A phenylalanine on a short N-terminal strand marks this site on the system killer suppression protein from Alphaproteobacteria, with helices lying alongside. A 63-residue minibinder is altered here in steps, each compared with the best design so far, called the template. Nothing was measured: all structures and outcomes are computed predictions.

Target sequence: MELDFSSKKLRRQMESEAELKKAFGQLAKPIQMRLGVLANAPTLADVPRTPPERCHELKMNLAGRFAVVLKDNWRLIFRPDHQPVPTKEDGGIDPLRVTAIMIEAVDDYHGK

Starting binder: SRYLAFQFDKEPARKNYDKFVKPLVEKMKAKGVSDEEIEKALKKVKKLLKSDGPIGIFLVRLP

At the start, the binder's first strand pairs with the target's through a backbone hydrogen bond from binder Y3 to target L3. Its second strand lays I57 and L59 against the target, while R2, in the loop before the first strand, forms salt bridges with target E2 and D81. All mutations are in the binder.

Consider Y3I+K44F. Does it raise, lower or preserve predicted binding? It lowers it. Binder Y3 rests against target F5 and R11 and hydrogen-bonds to the latter, while K44, in the binder's third helix, has no lasting contact. The variant cannot be placed reliably on the target. Losing the aromatic ring is a plausible cause, though the mutations are not tested separately.

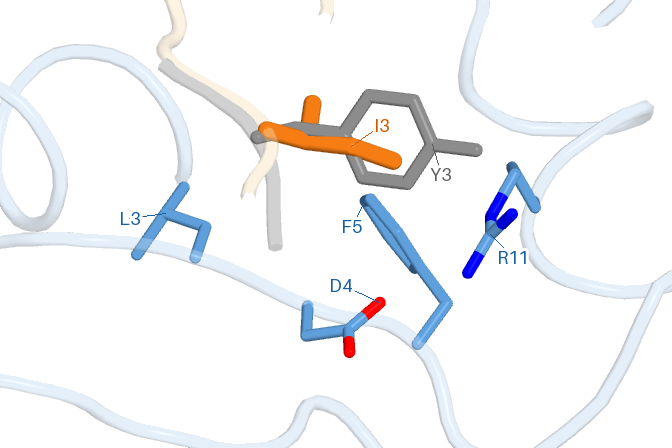
Y3I, with the old side chain in gray, the new one in orange and target L3, D4, F5 and R11 in blue. Only one of the repeated predictions is pictured each time, with dashes for its possible hydrogen bonds; some don't hold up in repeat predictions, and the text doesn't count them.

Does Q7H+I57M make the binder stickier in the model? Yes, far stickier, and both mutations enter the template. On the first strand, H7 keeps glutamine's contacts with target Q32 and G36 and adds a hydrogen bond to the Q32 backbone. On the second, M57 retains target Q32 and trades S16, E17 and L35 for L20, while binder I55 eases off Q32. Flexible methionine may reach a nonpolar spot that branched isoleucine misses, but either mutation could drive the gain.

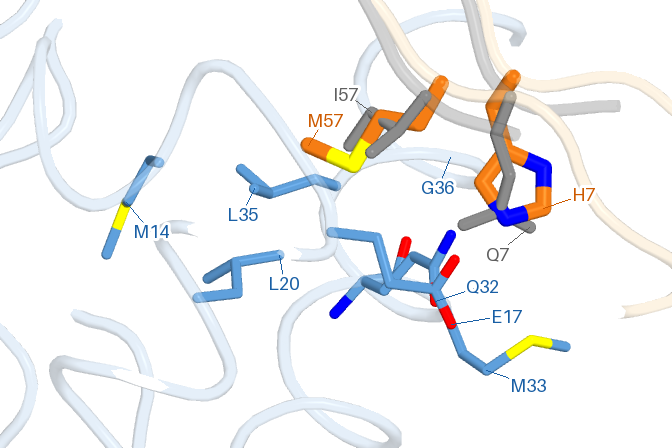
Q7H+I57M among target E17, L20, Q32, L35 and G36.

Is predicted binding diminished in the R2Y+L59D variant? Yes, greatly, and no dependable complex emerges. Tyrosine cannot replace arginine's salt bridges to target E2 and D81. Aspartate puts a negative charge where leucine lay against target F5 and the acidic E15, so both mutations look chemically ill suited.

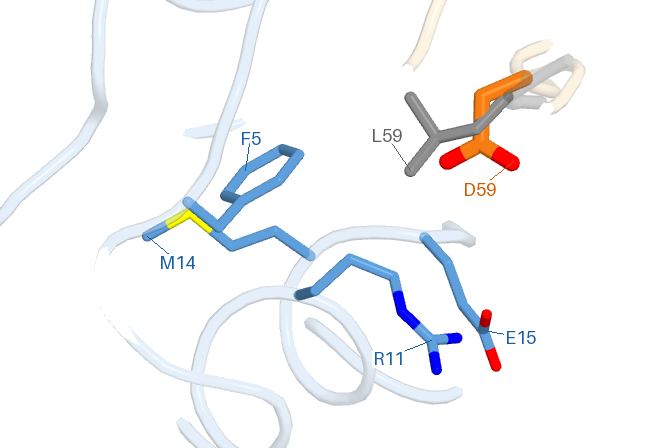
L59D, overlaid on the template's pose, near target F5, R11, M14 and E15.

Is computed binding gained or reduced with Y3I+I55S? Sharply reduced, with the binder's placement left uncertain. The ring against target F5 and R11 is again removed. Binder I55, on the second strand, only grazes target E17 and Q32, but serine favors strands less than isoleucine does and may add to the damage.

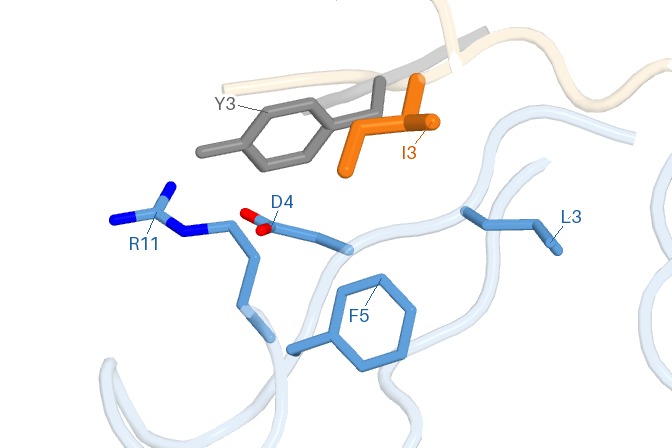
Y3I beside target L3, D4, F5 and R11.

Consider R2P+L62F. Does modelled binding rise, fall or hold? It falls steeply. Both original residues sit in binder loops and touch target E2, and the variant has no trustworthy bound arrangement. Proline removes the positive charge shared between target E2 and D81 and restricts the backbone, which could explain the loss without any harm from the bulkier F62.

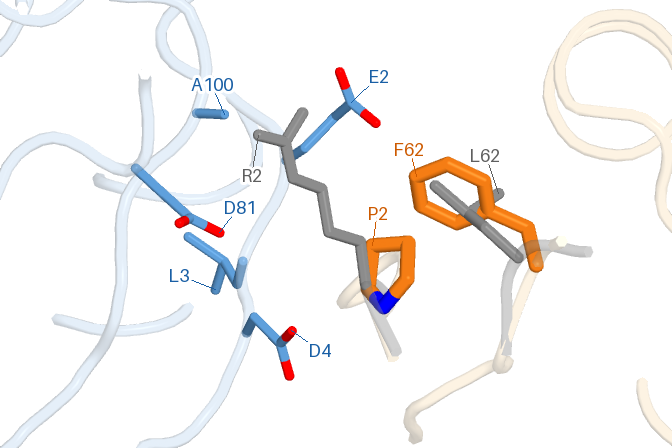
R2P+L62F with target E2, D4, D81 and A100.

Is Y3F+F58N expected to make the binder stickier? No, less sticky. Binder F3 keeps the strand pairing and the contacts with target F5 and R11, but lacks the hydroxyl to hydrogen-bond to R11. On the second strand, N58 gives up a faint touch on target E15, and binder R61 now lies near the like-charged target R11. Any of these changes might contribute.

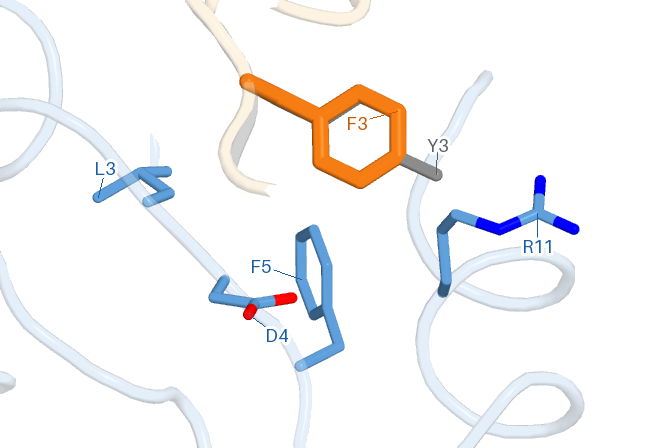
Y3F next to target L3, F5 and R11.

Is modelled binding diminished in the A5L+A13G variant? No, it is greatly enhanced, and this becomes the template. Alanine at binder position 5, on the first strand, reaches only target L3, whereas leucine also meets L35 and A39. Position 13, in the binder's first helix, makes no steady contact before or after, so filling that hydrophobic patch is the likelier explanation. The gain comes even though binder H7 loses its hydrogen bond to target Q32.

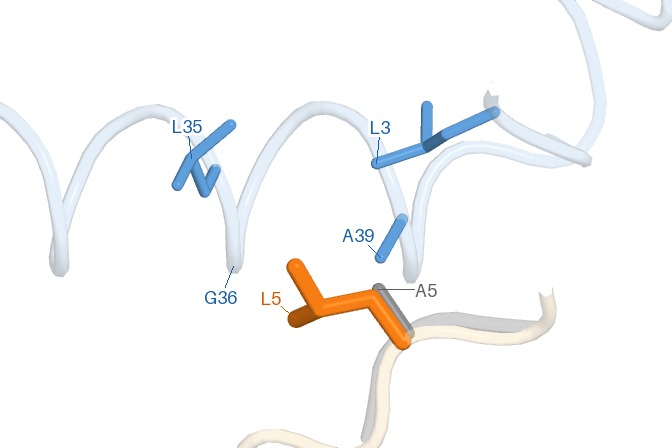
A5L among target L3, L35, G36 and A39.

Is predicted binding gained or reduced with F58H+L62H? Much reduced. H58 loses the light contact with target E15, and H62 hydrogen-bonds to target E2 where leucine leaned on it. Binder Y3 and H7 regain hydrogen bonds to target R11 and Q32, while binder L59 loses the contact with R11 that it has in this template. The extra hydrogen bonds may fail to repay the loss of two hydrophobic side chains, but the contacts do not explain so large a drop.

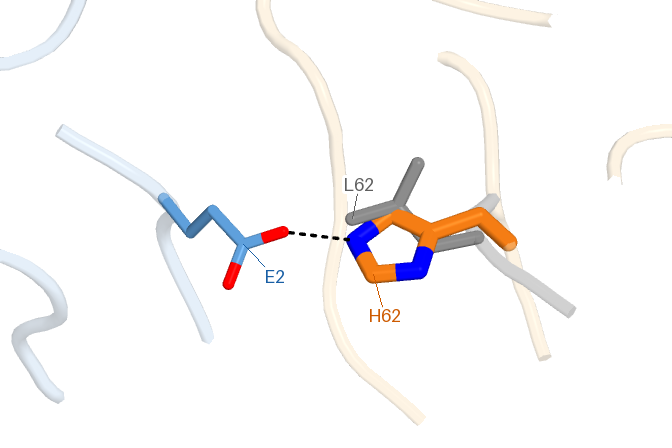
L62H beside target E2.

Consider Y3I+H7P. Does it raise, lower or preserve computed binding? It lowers it severely, and the model finds no convincing fit. The mutations remove one ring from target F5 and R11 and another from target Q32 and G36. Proline also lacks a backbone NH and may distort the binder strand that pairs with the target.

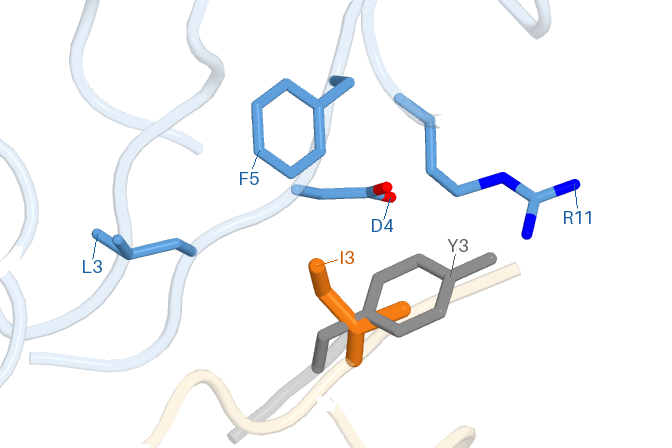
Y3I with target L3, D4, F5 and R11.

Does R2L+M57I make the modelled binder stickier? No, far less sticky. Binder L2 touches target E2, D4 and A100, and the S1 backbone gains a hydrogen bond to D4, but arginine's salt bridges and its bond to the target D81 backbone are gone. I57 exchanges target L20 and Q32 for E17 and L35. Both the missing charge and the shorter reach may matter.

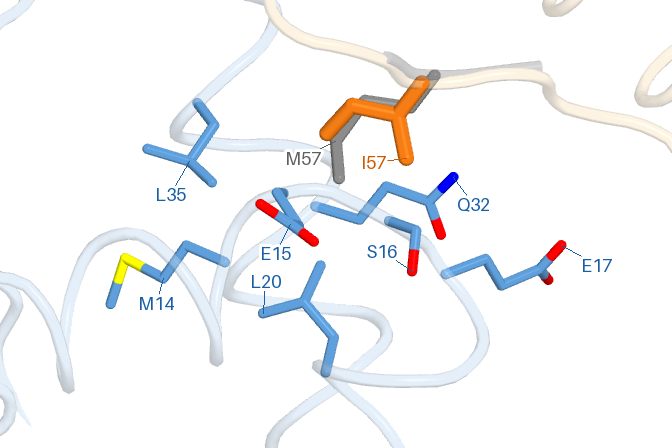
M57I among target S16, E17, L20, Q32 and L35.

Is computed binding diminished in the S1Y+L62Y variant? Yes, heavily. Near the binder's two ends, S1 skims target L3 and D4, and L62 rests on target E2. Large rings may be hard to accommodate there, but the variant's position is too uncertain to show what goes amiss.

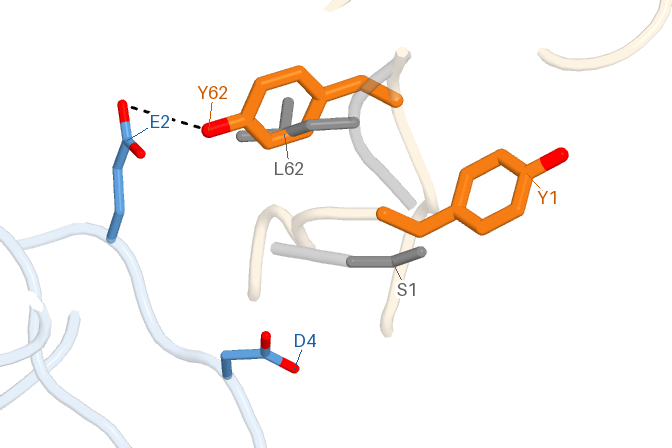
S1Y+L62Y near target E2 and D4.

Is modelled binding gained or reduced with L5F+L59M? Reduced, by a wide margin. Phenylalanine at binder position 5 keeps target L3, L35 and A39 and adds G36, while M59 keeps target F5 and E15 but loses R11. Elsewhere, binder Y3 hydrogen-bonds to target R11 and binder M57 reaches target E17. More contacts need not mean a better fit: the ring may crowd its patch, or methionine may fill leucine's place less snugly.

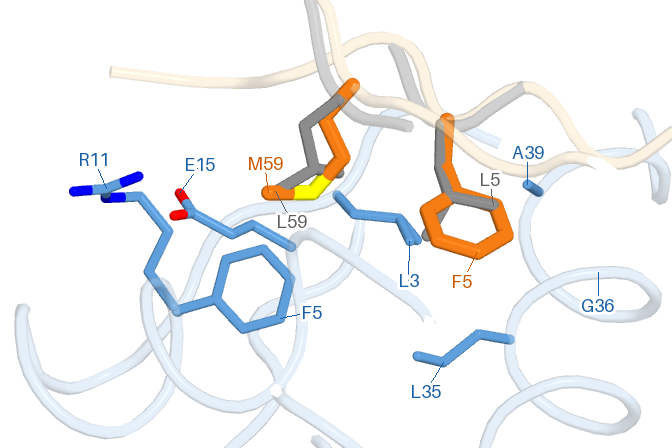
L5F+L59M with target L3, F5, R11, E15, L35 and A39.

Consider R2V+L59Q. Does predicted binding rise, fall or hold? It falls a long way, leaving no credible docked structure. Valine offers no charge to target E2 and D81, and glutamine brings a polar amide to the spot where leucine covers target F5. The result echoes R2Y+L59D, and again the two effects cannot be separated.

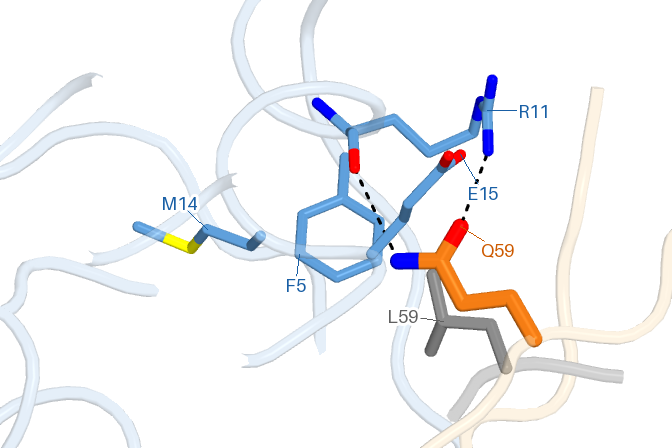
L59Q beside target F5, R11, M14 and E15.

Is Y3Q+M57S predicted to make the binder stickier? No, much less sticky, and its placement is unresolved. Glutamine lacks the flat surface that tyrosine presents to target F5 and R11. Serine is probably too short to span target S16, L20 and Q32 as methionine does in the template, so both binder strands may lose their footing.

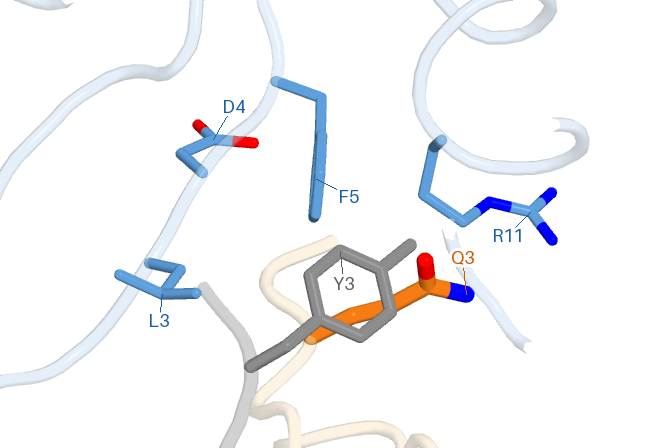
Y3Q, overlaid on the template's pose, near target L3, F5 and R11.

Is predicted binding diminished in the A30K+L59V variant? Yes, diminished. Position 30, in the binder's second helix, has no lasting target contact with either side chain. V59 keeps target E15 but no longer reaches F5 or R11, which suggests that being hydrophobic is not enough there without leucine's length and shape. A new contact between binder H7 and target M33 does not make up the difference.

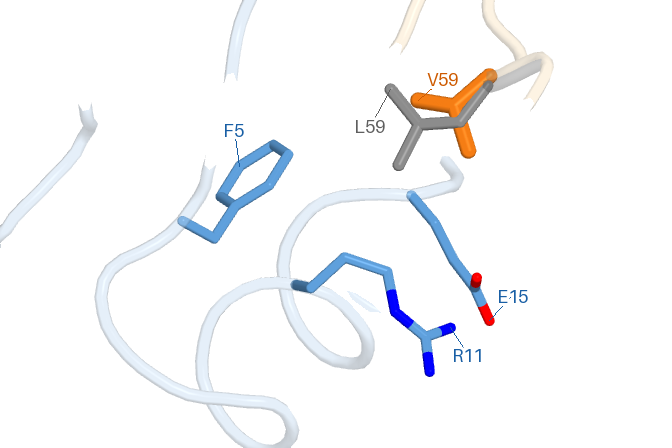
L59V with target F5, R11 and E15.

Is computed binding gained or reduced with L24M+I55Y? Gained, and both mutations join the template. Where I55 only brushes target E17 and Q32, Y55 settles against target M33, as does binder H7. Position 24, in the binder's second helix, makes no steady target contact either way. The favorable pairing of an aromatic ring with methionine is the likelier cause, although an effect of M24 on the binder's fold cannot be excluded.

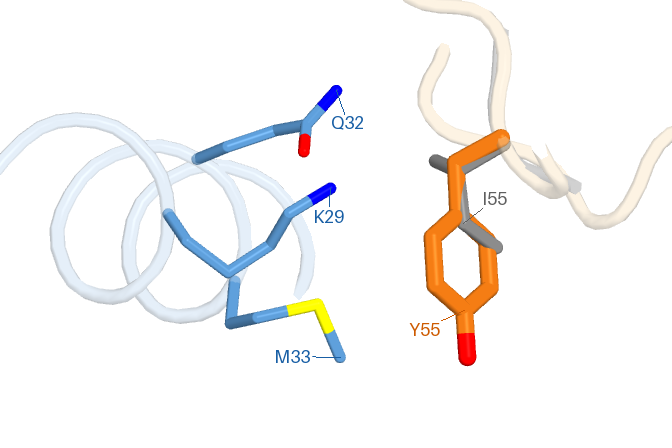
I55Y near target K29, Q32 and M33.

The best design overall carries A5L+Q7H+A13G+L24M+I55Y+I57M. It is predicted to bind far better than the starting binder, and its interface is modelled with confidence.

Final binder: SRYLLFHFDKEPGRKNYDKFVKPMVEKMKAKGVSDEEIEKALKKVKKLLKSDGPYGMFLVRLP

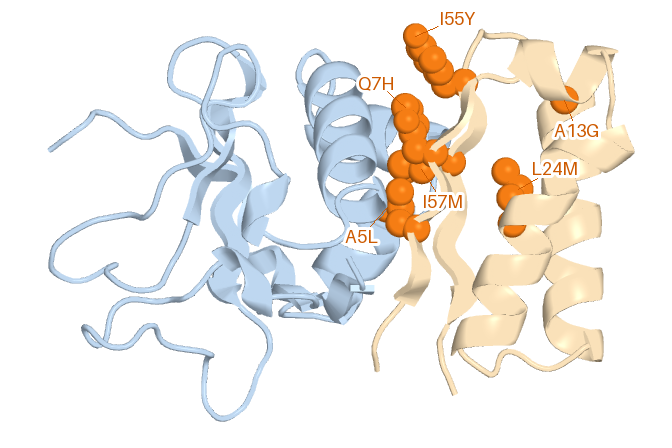
The whole final complex, with the target in pale blue, the binder in pale orange and side chains that differ from the start as orange spheres.

What does this target want from a binder? The predictions favor a strand paired with target L3, with tyrosine at binder position 3 against target F5 and R11, and arginine at position 2 bridging target E2 and D81. They favor nonpolar side chains of matching size: leucine at 5 for target L3, L35 and A39, methionine at 57 for target L20, and leucine at 59 for target F5. Binder H7 and Y55 supply rings around target M33, while binder K31 and L62 meet target E2 with a salt bridge and nonpolar packing, respectively.

The predictions disfavor variants that remove the charge at binder position 2, replace the tyrosine at 3, enlarge leucine 5, shorten 57, swap out leucine 59, put a ring at 62, or place proline in or just before the first strand. Because every step pairs two mutations, each single-position preference remains an inference.